A minibinder against a putative cyclase from Anaerofustis

The target is a putative cyclase from Anaerofustis, possibly a single domain of it. The site is a mostly helical surface where acidic and hydrophobic side chains lie side by side. All structures and binding outcomes here are computed predictions, not laboratory measurements.

Target sequence: MNIIDLTHAIETDMRVYPGDPEVKVENALIHSKDHCHVDKLIMGTHTGTHIDAPFHFSKSGNNVSDYGVDRFIGRGAVIDVSYKKNNEVIFIDDLEPFGEAILKSDFAVIRTGYDKYINNEEYISHPYLSKEASIYLKDMGIRLVGIDAYSVDSTYNNDNFDAHDILLSNDILIAENLSNLDKLDLYKNYIFHFVPLKIKNGDGSPIRAYAIEV

Starting binder, 94 residues: SALAELKKVLRKIFKAIFKIAPDNAKVRRGIYIALPQARKEFAEALRRGKSQKEVMRIYFESAIRRLRELAEKANPEDRRQYLEIIEVLEELSQ

In silico complex, binder last:
């Protein structure tokens, strides 16, 4: 069984989406004093590699706890757009070469290659989906969109959130800050696992993202 | 290159699709399924060494043929939208 980990580590003071809560991993109990180790996690629900539920953008939207676990597991089409440069838009014509794979899949997993910049200022300048590209994915029956970047929308220019609006309002989940998509082979098939913590009323959750080769 | 030209053409086609069928996901999806089949014929022609002009002609003929098949099966409103998109393809092929 070949499994590829698609997750960034969570650590104190890791980079967060601009304006999001800071991340702290603090000792509560330590071996030398307490015979065991226990940490306290203080972080936003959109920390690191995470999933967005519709509630993130809509008061009436489903939260992470409203779904059966099978909603977070599915076949994914890997869409390679690693040729995109800073702040370039991902249009439908970038997705069209993968159209048959998209039709056969539950998830669209967008590979920008920007995860290499996770600890770098360039990370805010990732490529992002056009409004029409988001509608295309919805029209094709995609139920979750994954990306190896801060967001499916522009982080550098935050004038609108068209991709979030289109996807989440149509009950399409979003997985962000994925990593290691370059380790996926475009000629192989994968089942992706993007299972969140079962946070009651949760707008999102950190996940342990991975792909299993089938 | 032929691939660069196809990319330019596709951008124009998708803009037209959203202008002609902004509220008709069924028509948009039909076209999204049809165009990859035309791309397959384009790709085969390119592998056989046909010129850029010839591979583009093959692409347009295949795309138009497939959209006409969709139009024939469609209700009157959907048929009208497919026919409008076919007109756009015919103009782009000129």
């Amino acid at each position: 069984m070949n499994i590829i980990d698609l997750t960034h580590a969570i650590e104190t003071d890791m980079r967060v989406y601009p304006g999001d809560p800071e991340v702290k991993v603090e000792n509560a109990l330590i071996h030398s004093k307490d015979h065991c180790h226990v940490d306290k996690l203080i972080m936003g629900t959109h920390t690191g590699t995470h999933i967005d539920a519709p509630f993130h953008f809509s008061k009436s939207g489903n939260n992470v706890s409203d779904y059966g676990v099978d909603r977070f597991i599915g076949r994914g089409a890997v869409i390679d757009v690693s040729y995109k440069k800073n702040n370039e838009v991902i249009f439908i014509d970038d997705l069209e070469p993968f159209g048959e794979a998209i039709l056969k899949s539950d998830f669209a997993v967008i590979r920008t290659g920007y995860d290499k910049y996770i600890n770098n200022e360039e990370y805010i300048s990732h490529p992002y989906l056009s409004k029409e590209a988001s509608i295309y994915l919805k029209d094709m029956g995609i139920r979750l969109v994954g990306i190896d970047a801060y967001s499916v929308d522009s982080t550098y220019n935050n004038d609108n959130f068209d991709a979030h609006d289109i996807l989440l309002s149509n009950d399409i989940l979003i997985a962000e800050n994925l990593s290691n998509l370059d380790k996926l082979d475009l000629y192989k098939n994968y089942i992706f696992h993007f299972v969140p913590l079962k946070i009651k009323n949760g707008d999102g959750s950190p996940i342990r993202a991975y792909a299993i080769e089938v | 290159s032929a691939l660069a030209e196809l990319k330019k053409v596709l951008r124009k086609i998708f803009k037209a699709i959203f202008k002609i069928a902004p509220d008709n996901a069924k028509v948009r999806r039909g076209i999204y399924i049809a165009l990859p089949q035309a791309r397959k014929e384009f790709a085969e022609a390119l592998r056989r060494g046909k010129s850029q002009k010839e591979v583009m002609r093959i692409y347009f003929e295949s795309a138009i043929r497939r959209l006409r098949e969709l139009a024939e099966k469609a209700n009157p409103e959907d048929r009208r939208q497919y026919l409008e998109i076919i007109e756009v393809l015919e103009e782009l092929s000129q």

The binder's helix 1 lies against target residues Phe91 to Asp94, Glu96, Glu132 and Ile135. Its helix 2 spans the target from Tyr136, Asp139 and Met140 to Glu96, Glu100 and Leu103. Each candidate is built from and compared with the template, the best design so far.

The first candidate is A25S+I33L, in helix 2, where Ala25 grazes the target's Asp139 and Ile33 rests on its Leu103. Our model estimates that the pair diminishes binding, so the template stays. Ser25 only brushes target Lys138 and Asp139, while Leu33 keeps Leu103 and adds Met140. These contacts do not explain the decline.

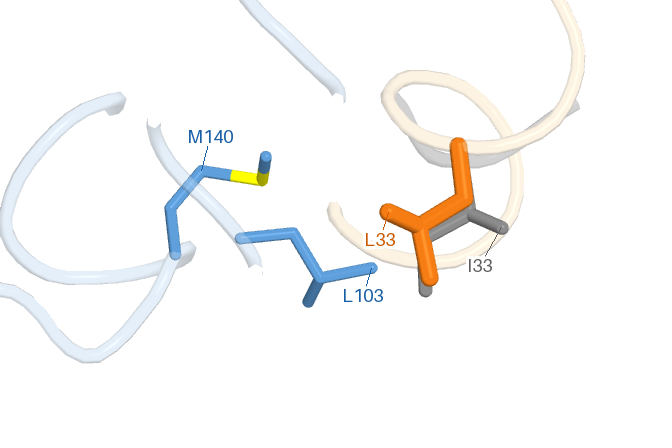
I33L beside target Leu103 and Met140, with the old side chain gray, the new one orange and target residues blue. Throughout, dashed lines are the polar contacts of just the one model drawn; the text counts only contacts that most of the models share.

Y32F+L35D+K40R also alters helix 2. Tyr32 lies against target Tyr136, Asp139 and Met140 and hydrogen-bonds to Asp139, Leu35 skims Glu96, and Lys40 forms a salt bridge with Glu100. Introduced into this binder, the swaps are a large predicted setback and are dropped. The model cannot place the binder reliably, so the new contacts are unknown. Removing the tyrosine hydroxyl and putting an acid near target Glu96 are both plausible causes.

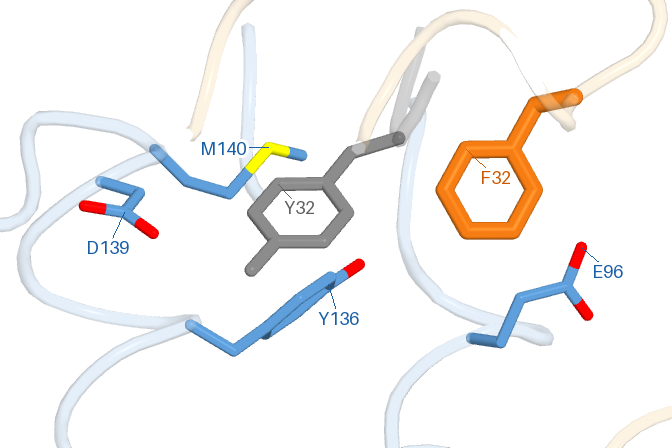
Y32F, laid onto the earlier pose, with target Glu96, Tyr136, Asp139 and Met140.

L10R+F14E+R39F changes the residues around target Glu96. In helix 1, Leu10 leans on it and Phe14 covers it and Ile92; in helix 2, Arg39 salt-bridges it and touches Pro97. With the template as the baseline, predicted affinity falls sharply, and nothing is kept. Arg10 meets target Asp93 and takes over the Glu96 bridge, but Phe39 finds no lasting contact. Glu14 sits on target Ile92 and close to Glu132, where its negative charge is probably unwelcome.

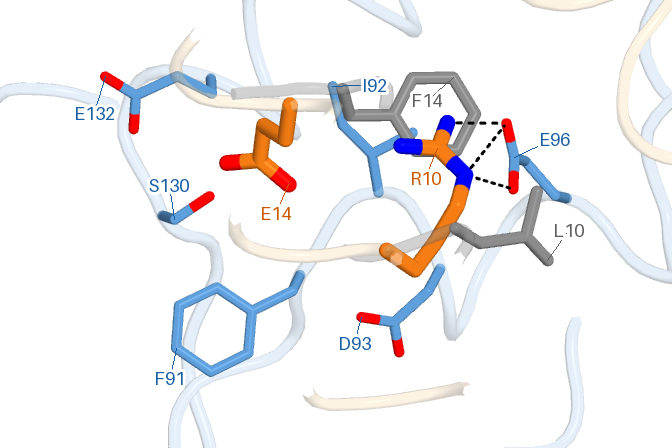
F14E and L10R among target Ile92, Asp93, Glu96 and Glu132.

R29K replaces a helix 2 arginine that hydrogen-bonds to the target backbone at Asp139 and Met140. The R29K form is predicted to grip the target more tightly and becomes the template. Lys29 keeps the positive charge but makes only glancing contact with target Leu103, Asp139 and Met140. The backbone bonds appear dispensable, though the contacts offer no reason for the gain.

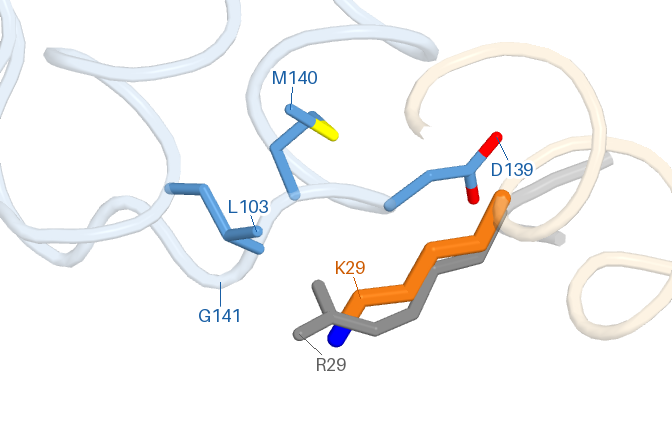
R29K near target Leu103, Asp139, Met140 and Gly141.

Y32Q+R39T replaces the helix 2 ring that lies on target Tyr136, Asp139 and Met140, along with the arginine that pairs with Glu96. The binder is now expected to bind far less readily, and the candidate is set aside. No dependable binding position emerges. Giving up aromatic packing and a salt bridge together may leave helix 2 poorly anchored.

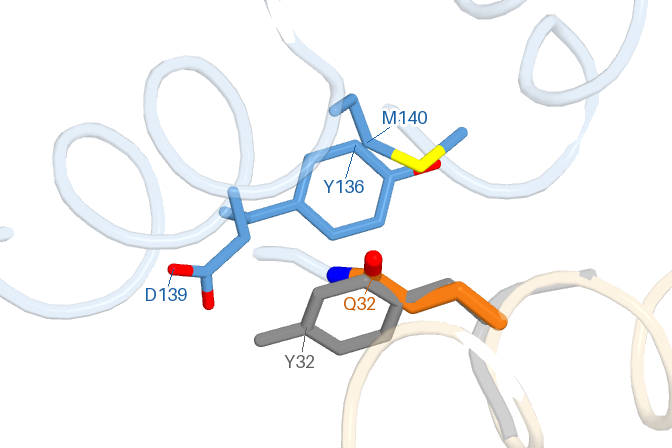
Y32Q, laid onto the earlier pose, with target Tyr136, Asp139 and Met140.

R28K+L35M+K40R makes conservative swaps along helix 2. Arg28 salt-bridges target Asp139 while sitting near the like-charged Lys138, Leu35 skims Glu96, and Lys40 pairs with Glu100. Our model estimates greatly diminished binding, so the template stands. Lys28 touches Asp139 without a salt bridge, Met35 stays marginal, and Arg40 holds no steady contact. The binder's Gln37 also loses its hydrogen bond to Glu100. Keeping a charge does not ensure keeping its pairing, probably because lysine and arginine differ in reach and shape.

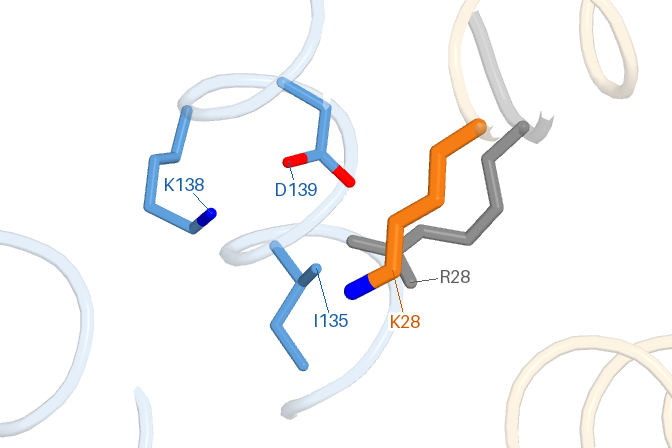
R28K beside target Ile135, Lys138 and Asp139.

Y32M changes only the helix 2 tyrosine, which bonds to target Asp139 and lies against Tyr136 and Met140. The swap is a predicted setback for binding and is not kept. Met32 still meets Tyr136 and Asp139, but the hydrogen bond and the Met140 packing are gone. Although binder Lys7 gains a bridge to target Asp93, a flexible hydrophobic chain seems a poor substitute for a ring bearing a hydroxyl.

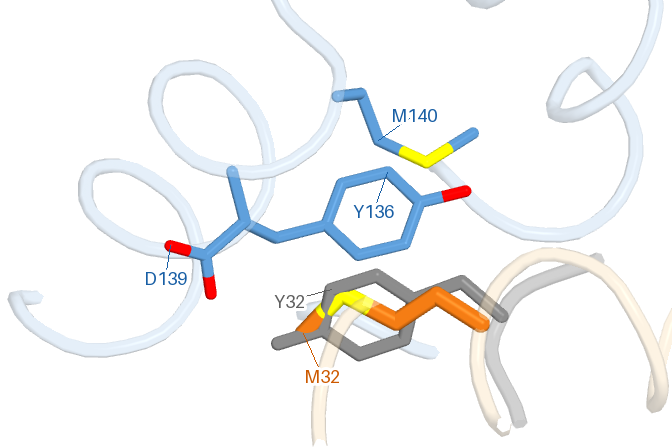
Y32M against target Tyr136, Asp139 and Met140.

A25G+K40I removes the helix 2 methyl group that grazes target Asp139 and the charge that pairs with Glu100. Relative to the template, the pair greatly lowers computed affinity and is discarded. Gly25 still grazes Asp139, but Ile40 makes no lasting contact and binder Gln37 again lets go of Glu100. The lost polar contacts may matter, as may glycine's tendency to loosen a helix; this candidate cannot separate them.

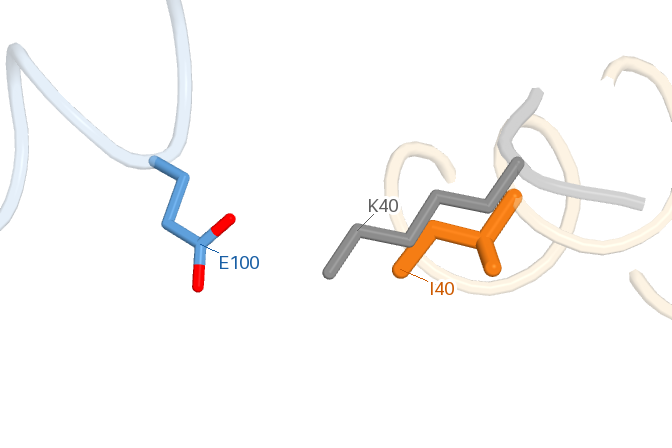
K40I with target Glu100.

F14Y+P36I involves both binding helices. Phe14 lies on target Ile92, Asp93 and Glu96, while Pro36 in helix 2 scarcely reaches Glu96 and Glu100. This form is modelled to grip more tightly and becomes the template. Tyr14 contacts Ile92, Glu96 and now Tyr136, and Ile36 settles on target Gly99 and Glu100. Binder Lys7 gains a bridge to Asp93, while Gln37 loses its Glu100 bond. Isoleucine plausibly fills the space over the glycine and suits a helix better than proline, but neither swap is tested alone.

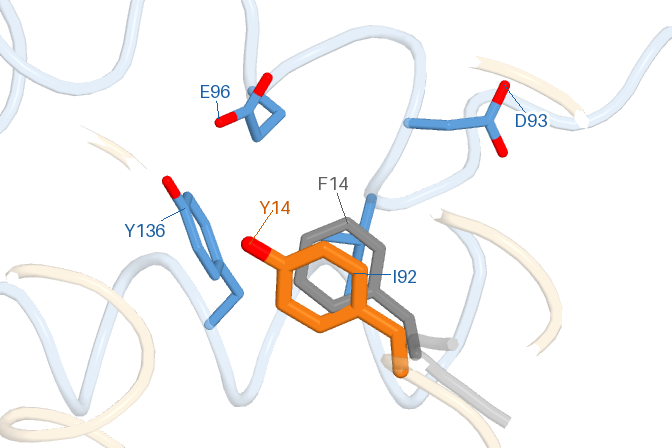
F14Y among target Ile92, Asp93, Glu96 and Tyr136.

K40S shortens the helix 2 lysine that lies along target Glu100 and salt-bridges it. The binder is predicted to bind about as before, and the template keeps Lys40. Ser40 hardly reaches Glu100, so the bridge looks dispensable, at least with Ile36 present. That cautions against blaming position 40 alone for the earlier losses.

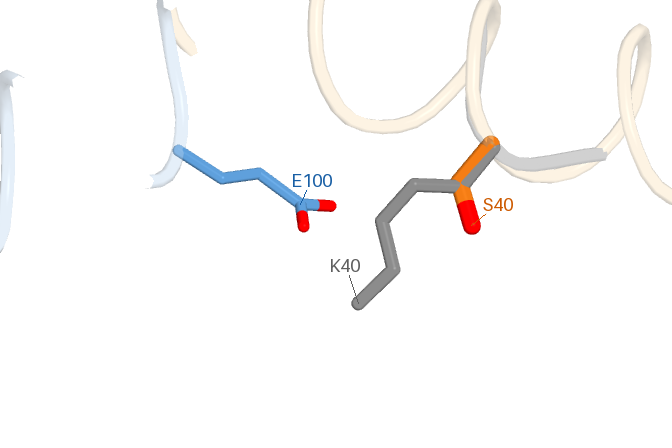
K40S with target Glu100.

F18Y adds a hydroxyl to the helix 1 ring resting on target Ile92, Glu132 and Ile135. Our model estimates that it diminishes binding, so Phe18 stays. Tyr18 retains that packing and even hydrogen-bonds to the Glu132 backbone. The new bond may not repay the cost of taking a hydroxyl out of water.

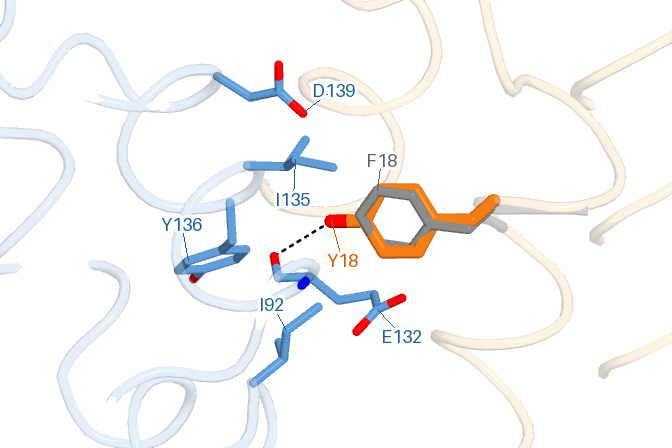
F18Y beside target Ile92, Glu132 and Ile135.

Y14F+K15E+I86V restores phenylalanine where Tyr14 meets target Ile92, Glu96 and Tyr136. Neither Lys15 in helix 1 nor Ile86 in helix 4 has a steady target contact. Together the swaps are a predicted improvement, and all are carried forward. Phe14 keeps the same partners, so reaching Tyr136 needs no hydroxyl. Glu15 and Val86 stay off the target. Binder Lys7 loses its Asp93 bridge, and Arg11 is no longer near the target's like-charged Lys84. Less repulsion could help, but the contacts give no clear explanation.

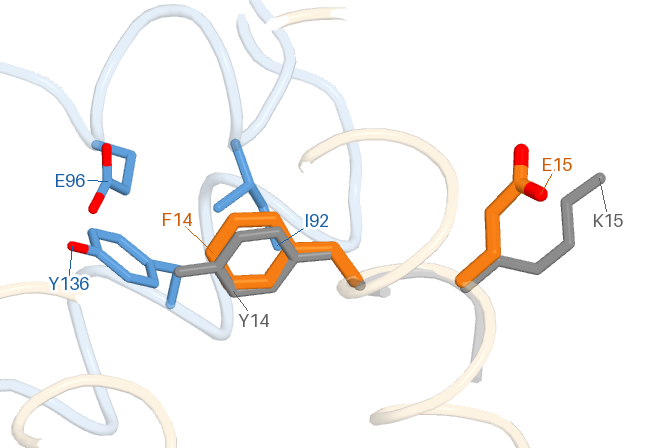
Y14F and K15E, with target Ile92, Glu96 and Tyr136.

K7P+K29N replaces Lys7 in helix 1, which rests on target Asp93 and salt-bridges Asp94, and Lys29 in helix 2, which brushes Leu103, Asp139 and Met140. Against the template, the pair lowers predicted affinity and is dropped. Asn29 hydrogen-bonds to the Asp139 backbone, while Pro7 only skims Asp93. The missing salt bridge and a proline within a helix are both likely costs.

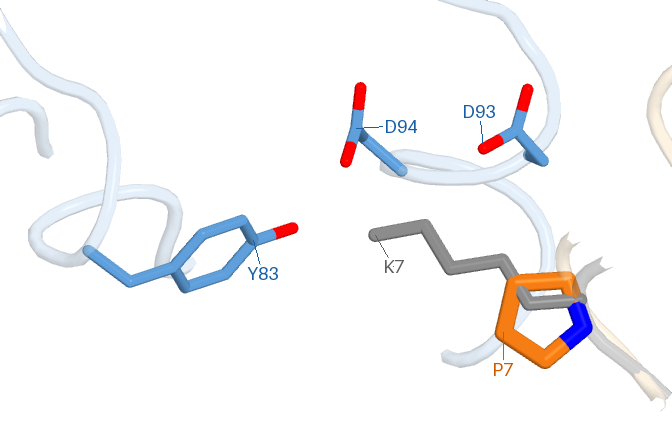
K7P near target Tyr83, Asp93 and Asp94.

K7L+R11G changes that same Lys7 together with Arg11, a turn along helix 1, which lies on target Phe91 and salt-bridges Asp93. The binder is now expected to bind less readily, so the template holds. Leu7 and Gly11 make only faint contact with Asp93, suggesting that this acidic patch prefers long, positively charged partners.

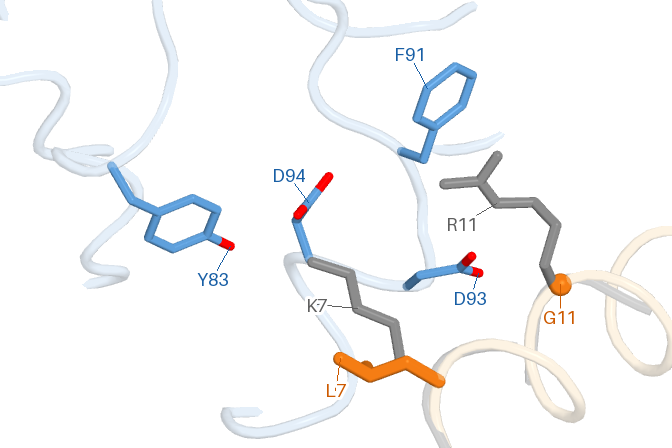
K7L and R11G near target Tyr83, Phe91, Asp93 and Asp94.

F18L+K29E replaces the helix 1 ring on target Ile92, Glu132 and Ile135 and reverses the helix 2 charge near Asp139. This form is predicted to grip far less tightly and is not kept. The binder shifts on the target, and neither new residue holds a contact. Phe14 leaves target Tyr136, and Tyr32 loses its bond to Asp139. Leucine may be too small to replace the ring, and Glu29 may be repelled by Asp139.

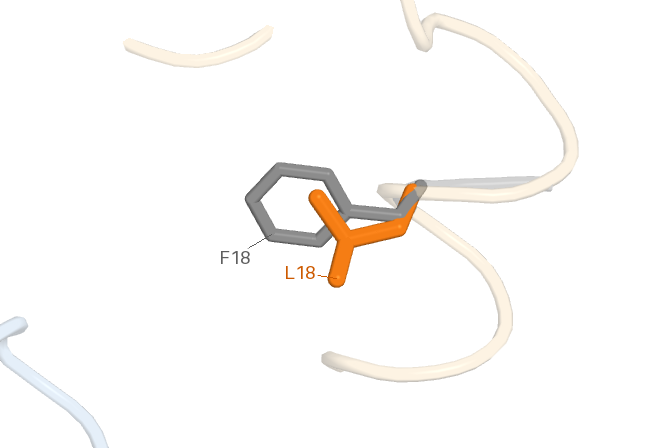
F18L, with the old binder laid onto the new pose and no target residue near enough to draw.

The best design overall is the starting binder with K15E+R29K+P36I+I86V. It is predicted to bind far better than the start, and its interface is modelled with confidence.

Final binder: SALAELKKVLRKIFEAIFKIAPDNAKVRKGIYIALIQARKEFAEALRRGKSQKEVMRIYFESAIRRLRELAEKANPEDRRQYLEIVEVLEELSQ

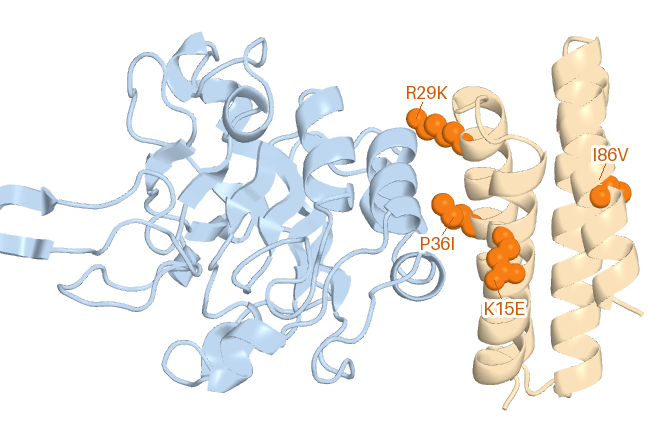
The final complex, with the target pale blue, the binder pale orange and side chains that differ from the start as orange spheres.

The predictions favor an aromatic and hydrophobic center flanked by positive charge. Binder Phe14 and Phe18 cover the target around Ile92, Ile135 and Tyr136, while Tyr32 supplies a ring for Tyr136 and Met140 and a hydrogen bond for Asp139. Isoleucines at 33 and 36 meet target Leu103, Gly99 and Glu100. Around them, binder Lys7, Arg11, Arg28 and Arg39 pair with target Asp94, Asp93, Asp139 and Glu96 respectively. Single swaps support phenylalanine over tyrosine at 18, tyrosine over methionine at 32 and lysine over arginine at 29, and suggest that 40 tolerates serine.

On the less direct evidence of combined swaps, the predictions favor avoiding acids at binder positions 14, 29 and 35, a smaller side chain at 18, proline or glycine in the binding helices, and the loss of salt bridges at 7, 11, 28 and 39.